Mutating a Helical Minibinder Against an AMP-Binding Enzyme Domain

The target was the AMP-binding enzyme C-terminal domain-containing protein from Euteleosteomorpha.

Target sequence: MIIRRGENIYPAEIEQFLHTHPKVQEAQVIGVRDERMGEQVCACIRLKEGQDCSREEIRDFCKGQISHFKIPHYVCVCDSYPLTASGRSRRSN

Starting binder sequence: PSLEEELRENEEMLRVVKRTIKRVSRKLDRLEDNEDRSPAEDKELKMLEEQAGRLEHFRDTLKQRIRKLKRALQ

Structure prediction before any mutation:
Amino acid sequence: MIIRRGENIYPAEIEQFLHTHPKVQEAQVIGVRDERMGEQVCACIRLKEGQDCSREEIRDFCKGQISHFKIPHYVCVCDSYPLTASGRSRRSN
Amino acid sequence: PSLEEELRENEEMLRVVKRTIKRVSRKLDRLEDNEDRSPAEDKELKMLEEQAGRLEHFRDTLKQRIRKLKRALQ
């Protein structure tokens, strides 16, 4: 349970909603503490194989569907592949 | 958003997650040191242990993403 602005926020409710996103394989929601803003909602998103999805796309999916104070402030999006197998990919730059 | 913006966002998330881990760890230490825990305190201990595991997973995910972003910016 996360308490934000005097409201109870339940991670499982947000996780269930995020699982309805067509690109999302798994979502874990946690509360984090910000010195300036108090408790904030944080989501760790694992994508379905071959999908690409930004933090902004996840937040936009939430807008108008759940109360704005439940929308994750922090979103980390990760690949579907184990990083030990593919985490050393390089890009030319 | 640019790769530089994404890096800054992930670094901010990592800082907040690390601070949260410290706060949870301090609570765990106090509860673990208390030999006279009530049933409610035992439940809180288990909840905090689960929370710490989730936070540590999130921290590790962020570290991996940050390494990937830094290499892309070389």

All structures and binding outcomes here were computed, so they are predictions with no laboratory measurement behind them.

Round 1 changed F to R at position 58, in the binder's second helix, and was predicted to weaken binding greatly. F58 had rested against target strand residues I30, C42, A43 and C44, whereas the arginine variant could not be placed on the target with confidence. This largely nonpolar patch probably offered nothing to offset the cost of burying a charge. The starting design remained the parent, the best design so far, on which the next mutation was made.

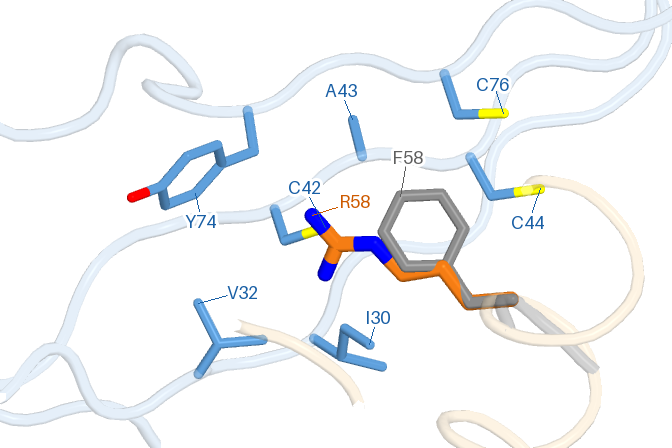
F to R at position 58, overlaid on the parent's pose near target I30, C42, A43 and C44, with the old side chain gray, the new one orange and target residues blue. In every panel, a dashed line is a polar contact in that particular model; the text counts only contacts that most of the models share.

In round 2, Q to T at position 74, the binder's last residue, was predicted to be harmless but no help. Neither side chain made a lasting contact with the target, and although the pose moved, the parent was kept.

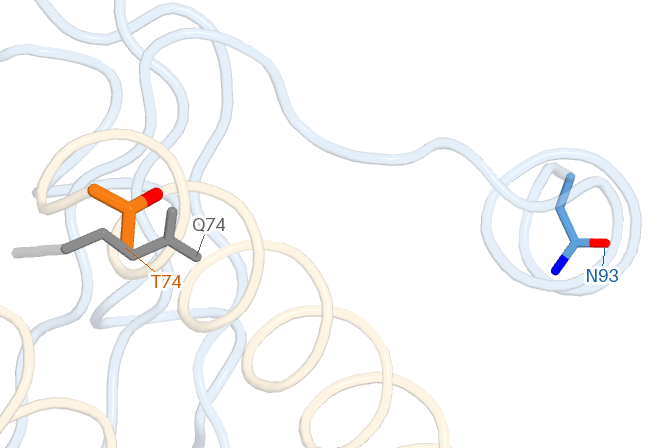
Q to T at position 74, with target N93.

Round 3 changed R to E at position 65, in the second helix, and was predicted to strengthen binding. The arginine had only grazed target V77, while the glutamate lay against C76 and C78, where a target strand runs into a loop. The nonpolar stem of a charged side chain can supply packing, and glutamate's seemed to fit here. This variant became the parent.

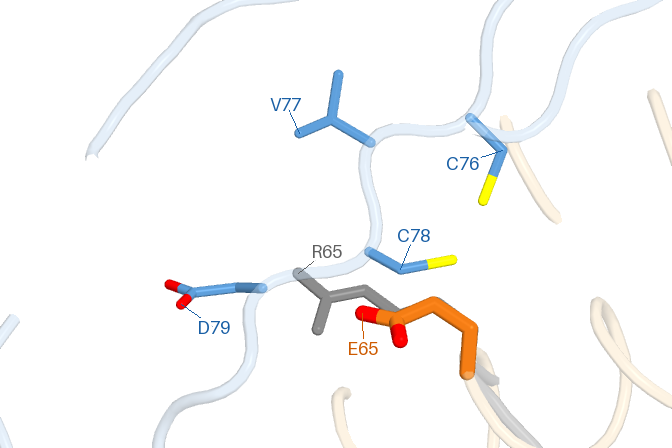
R to E at position 65, with the old binder overlaid on the new pose beside target C76, V77, C78 and D79.

Round 4, T to S at position 20 in the first helix, left predicted binding about the same. Serine preserved both the contact with target V32 and the hydrogen bond to the backbone of R33, so threonine's methyl group appeared dispensable. The parent kept T20.

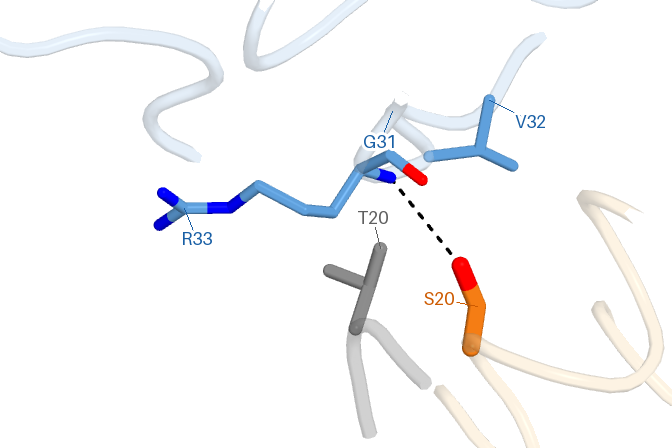
T to S at position 20, with target G31, V32 and R33.

In round 5, L to F at position 62 in the second helix made little difference to predicted binding. Leucine had touched target C76, and the larger ring also reached C42 and C44. However, the pose shifted and binder M13 lost its contact with C42, so the extra bulk may simply have redistributed the packing. L62 stayed.

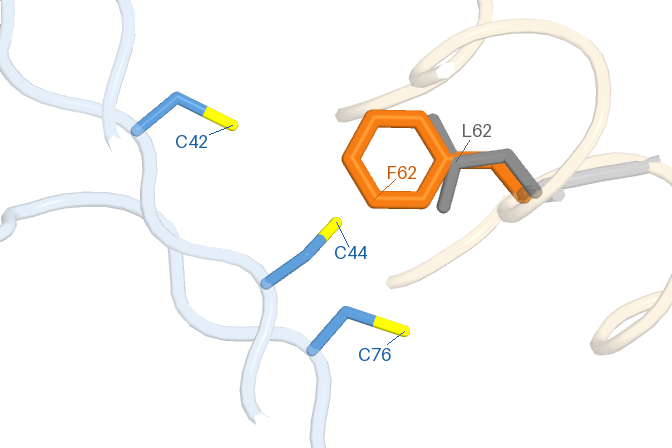
L to F at position 62, with the old binder overlaid on the new pose near target C42, C44 and C76.

Round 6 changed E to R at position 6, early in the first helix, and was predicted to be harmless. Glutamate had formed a salt bridge with target R55, while arginine found no regular partner. That bridge apparently contributed little, as often happens when water competes for both charges. The mutation was not retained.

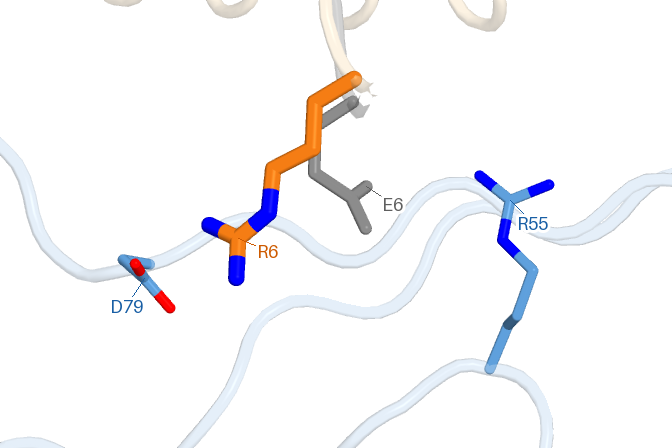
E to R at position 6, with target R55 and D79.

Round 7 changed E to Y at position 9, also in the first helix, and was predicted to boost binding. Like the glutamate, tyrosine lay against target R55, but it added a hydrogen bond to the backbone of V75. An aromatic ring offers arginine a broad surface, and its hydroxyl can reach a strand beyond, which plausibly explained the gain. Elsewhere, binder M47 met target M1 and binder V16 left target Y74. The new parent carried Y9 and E65.

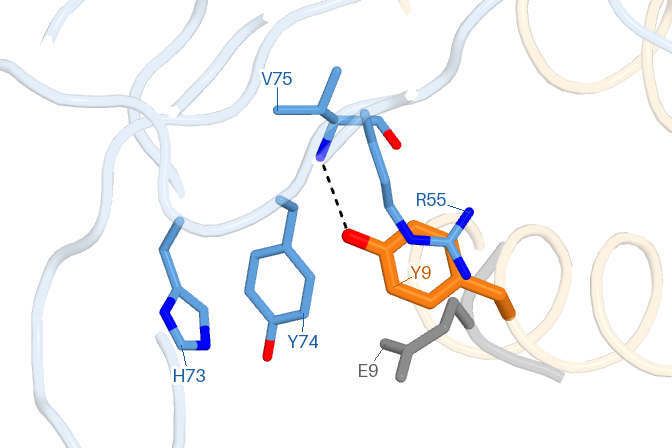
E to Y at position 9, with target R55, H73, Y74 and V75.

In round 8, R to Y at position 23 in the first helix was predicted to diminish binding. Both residues leaned on target R33, and tyrosine removed a close pairing of positive charges, so the local contacts did not explain the result. Farther away, binder V17 lost target I30, and binder T61 lost both its hydrogen bond to Q28 and its contact with C44. The parent kept R23.

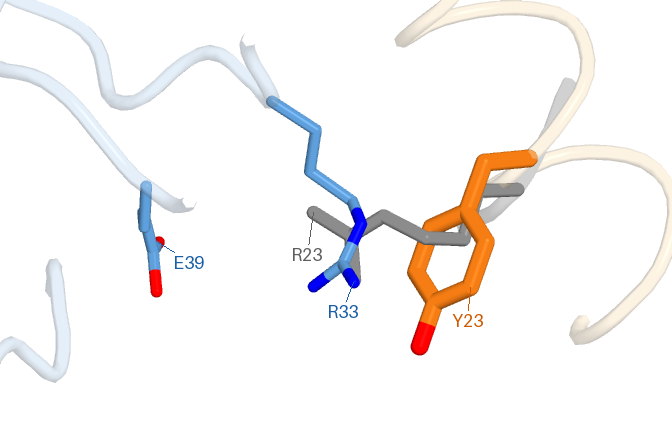
R to Y at position 23, with target R33 and E39.

Round 9, Q to K at position 51 in the second helix, was predicted to be harmful. Glutamine had only brushed target G31, whereas lysine formed a salt bridge with E39. But the binder shifted, and its V17, M47 and T61 lost their links to target I30, M1 and Q28, respectively. The new charge pair may have cost more in overall fit than it returned, and Q51 stayed.

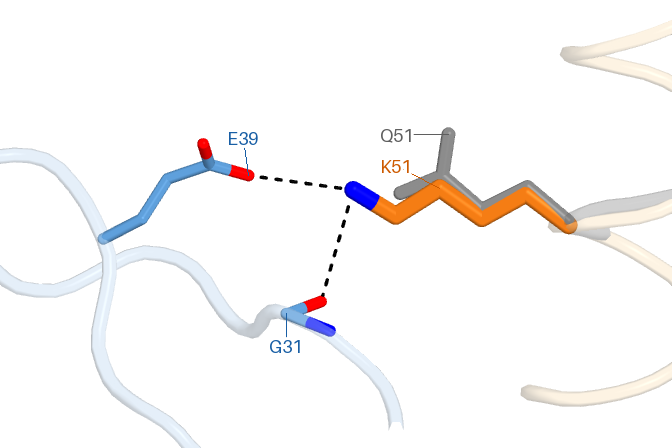
Q to K at position 51, with the old binder overlaid on the new pose near target G31 and E39.

Round 10 changed F to E at position 58 and was predicted to weaken binding severely. In this parent, the ring covered target Q28 as well as I30, C42, A43 and C44. Glutamate gave no reliable model of the complex and was discarded. Both signs of charge had now fared badly here, suggesting that the patch needed a nonpolar partner.

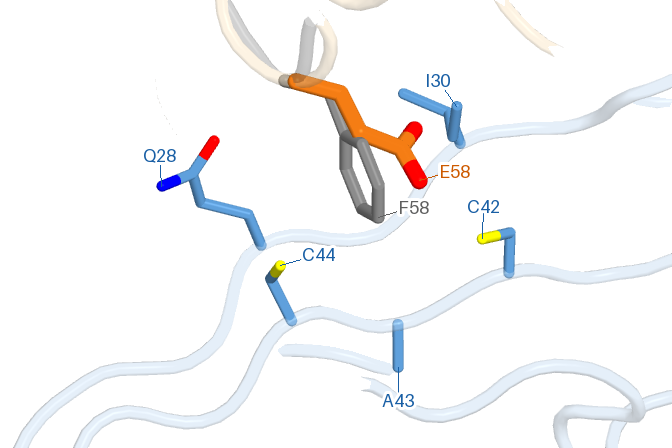
F to E at position 58, overlaid on the parent's pose near target Q28, I30, C42, A43 and C44.

In round 11, F to Y at position 58 was predicted to diminish binding sharply. Tyrosine kept the contacts with target I30, C42, A43 and C44 and added hydrogen bonds to the backbone of A43 and C44. Yet it lost Q28, while binder V17, T61 and E65 lost links to target I30, Q28 and C76. The hydroxyl may have been costly to bury or may have crowded the site, so drawn hydrogen bonds alone were a poor guide. F58 remained.

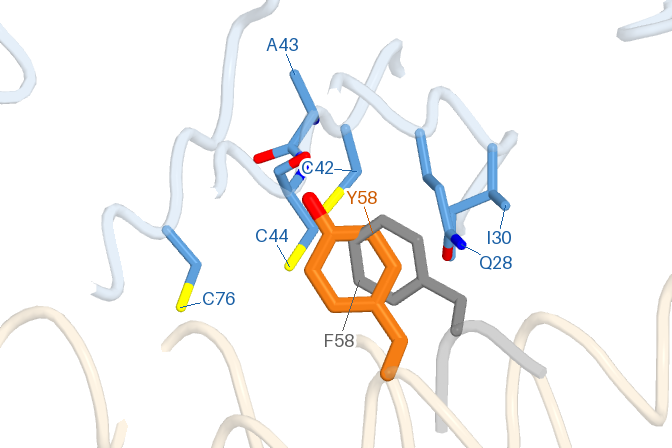
F to Y at position 58, with target Q28, I30, C42, A43, C44 and C76.

Round 12 changed E to D at position 65 and was predicted to be very harmful. Glutamate had packed against target C76 and C78 despite the nearby negative charge of D79, but aspartate only skimmed C76, V77 and C78. With the same charge and one methylene fewer, it probably lacked the reach, and it is also less favorable in a helix. A salt bridge gained between binder K68 and target D79 did not compensate, and E65 stayed.

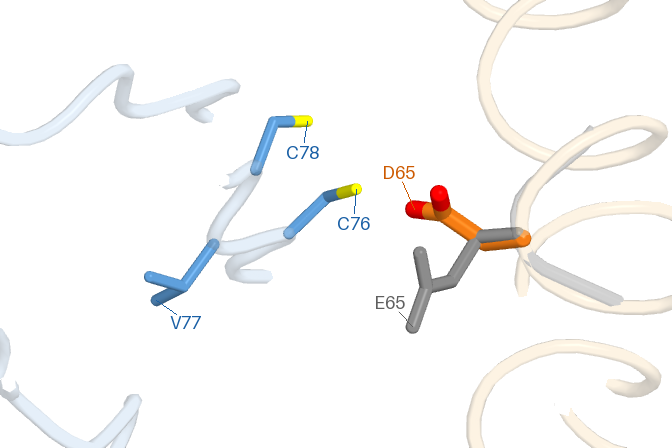
E to D at position 65, with the old binder overlaid on the new pose beside target C76, V77 and C78.

For round 13, L to F at position 3, near the start of the first helix, was predicted to have essentially no effect. Leucine had no consistent target partner, while phenylalanine reached target L83. This peripheral contact seemed to add little, and the parent was unchanged.

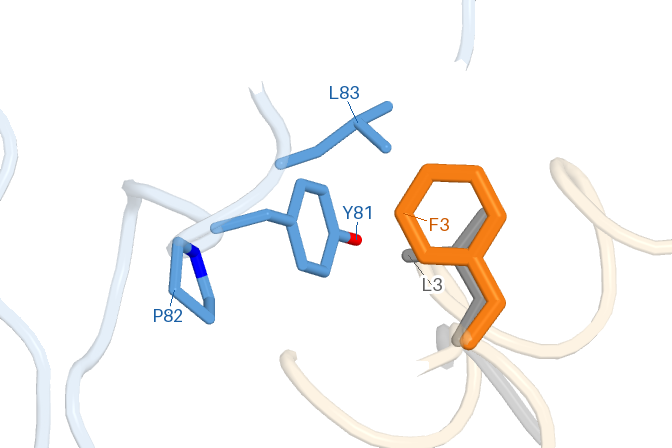
L to F at position 3, with target Y81, P82 and L83.

Round 14, A to S at position 72 near the end of the second helix, was predicted to be harmless. Neither residue engaged the target, so the added hydroxyl had no evident role at the interface. A72 was kept.

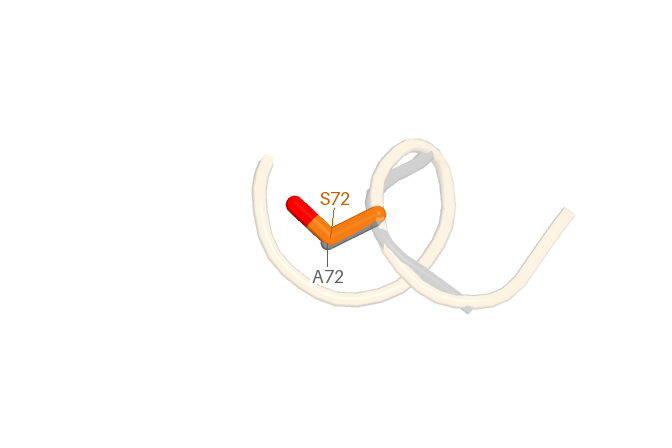
A to S at position 72, with the old binder overlaid on the new pose and no target residue near enough to draw.

Round 15 changed F to L at position 58 and was predicted to weaken binding. Of the ring's target partners, Q28, I30, C42, A43 and C44, leucine retained only C44, and the pose moved. The penalty was milder than with arginine, glutamate or tyrosine. This suggested that nonpolar character mattered most, with a broad, flat ring needed for full coverage. The parent kept F58.

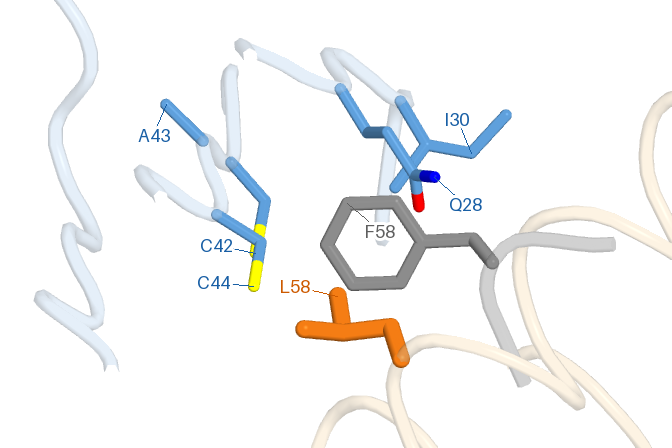
F to L at position 58, with target Q28, I30, C42, A43 and C44.

In round 16, R to I at position 19 in the first helix was predicted to be harmful. Arginine had made no persistent target contact, and isoleucine came only into glancing contact with target R33 and E35, which left the cause unclear. Binder V17, M47 and T61 again lost their links to target I30, M1 and Q28. R19 was retained.

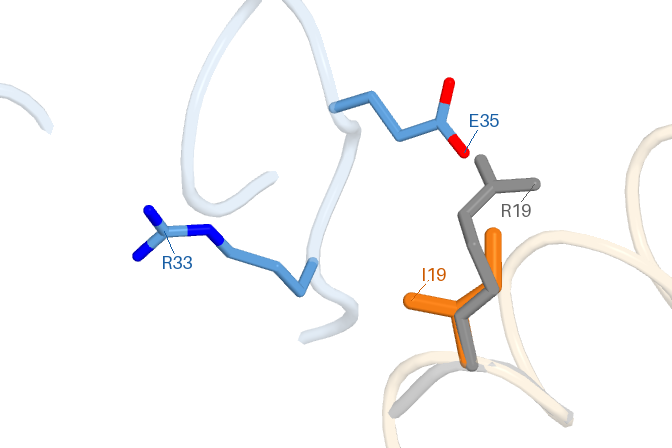
R to I at position 19, with the old binder overlaid on the new pose near target R33 and E35.

Round 17 changed E to Q at position 65, and predicted binding held about level. Glutamine kept the packing against target C76 and C78 and removed the like-charge pairing with D79. Together with the aspartate result, this implied that length and shape mattered more here than charge. With no clear gain, E65 stayed.

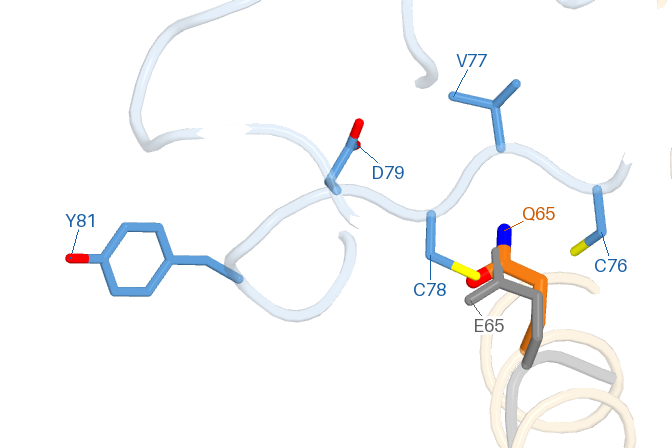
E to Q at position 65, with target C76, V77, C78, D79 and Y81.

Round 18, Y to V at position 9, was predicted to diminish binding. Valine still touched target R55 but could not form tyrosine's hydrogen bond to the V75 backbone. Glutamate had also touched R55 without that bond, so tyrosine's advantage likely came from its hydroxyl, its ring or both. The parent kept Y9.

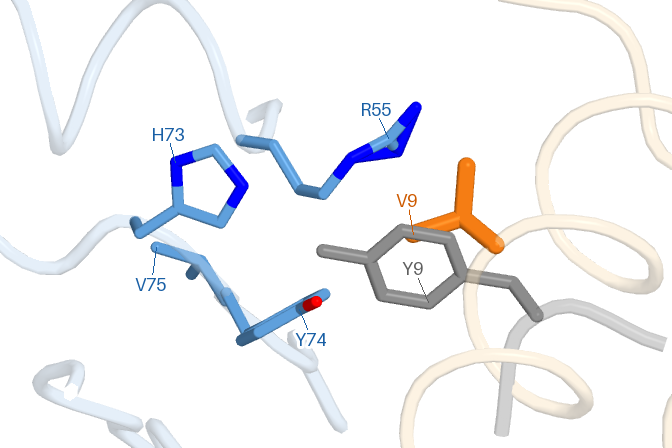
Y to V at position 9, with target R55, H73, Y74 and V75.

Round 19 changed E to R at position 65 and was predicted to weaken binding substantially. Restoring the original arginine gave up the packing on target C76 and C78 for a faint touch on V77, and binder V17 and T61 lost their links to target I30 and Q28. As in round 3, the longer side chain seemed unable to settle against the cysteines. The mutation was rejected.

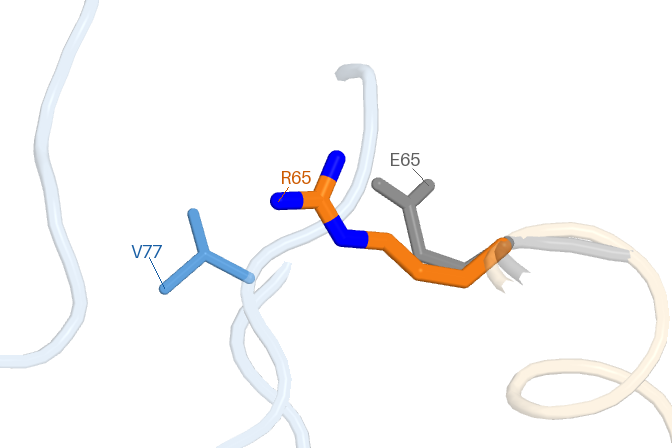
E to R at position 65, with the old binder overlaid on the new pose near target V77.

The best design overall was the parent from round 7, carrying R to E at position 65 and E to Y at position 9. It was predicted to bind far better than the starting design, with a confidently modelled interface.

Final binder sequence: PSLEEELRYNEEMLRVVKRTIKRVSRKLDRLEDNEDRSPAEDKELKMLEEQAGRLEHFRDTLKQEIRKLKRALQ

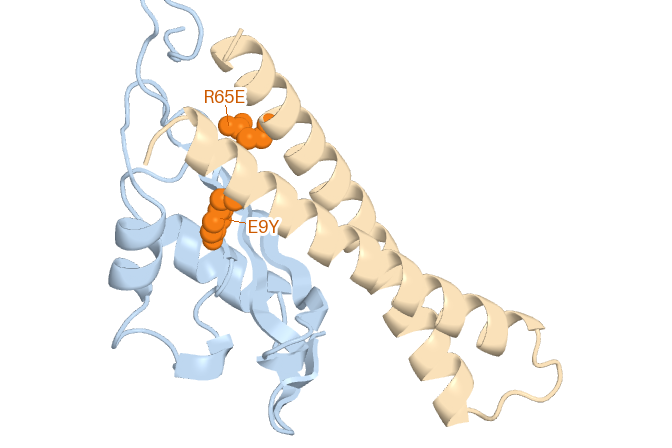
The whole final complex, with the target pale blue, the binder pale orange and the side chains that differ from the start as orange spheres.

The predictions favored a binder that covered the target's strands, centered on phenylalanine at position 58 over target I30, C42, A43 and C44. They favored glutamate or glutamine at position 65, sized to lie against target C76 and C78, and tyrosine at position 9, spanning target R55 and the V75 backbone. Threonine or serine served at position 20, and leucine or phenylalanine at position 62.

Binder M13, V16 and L55 supplied further nonpolar packing, and R54 paired with target E15 and the V29 backbone, though none of these was mutated. The links from binder V17 to target I30 and from binder T61 to target Q28 disappeared in many variants predicted to be weaker, so they may mark a well-seated binder.

The predictions argued against a charge, a hydroxyl or a smaller side chain at position 58, aspartate or arginine at position 65, and valine at position 9. They also preferred the original R19, R23 and Q51 to the replacements tried. Mutations near the binder's ends changed little, and an added salt bridge or hydrogen bond brought no predicted benefit when the surrounding fit suffered.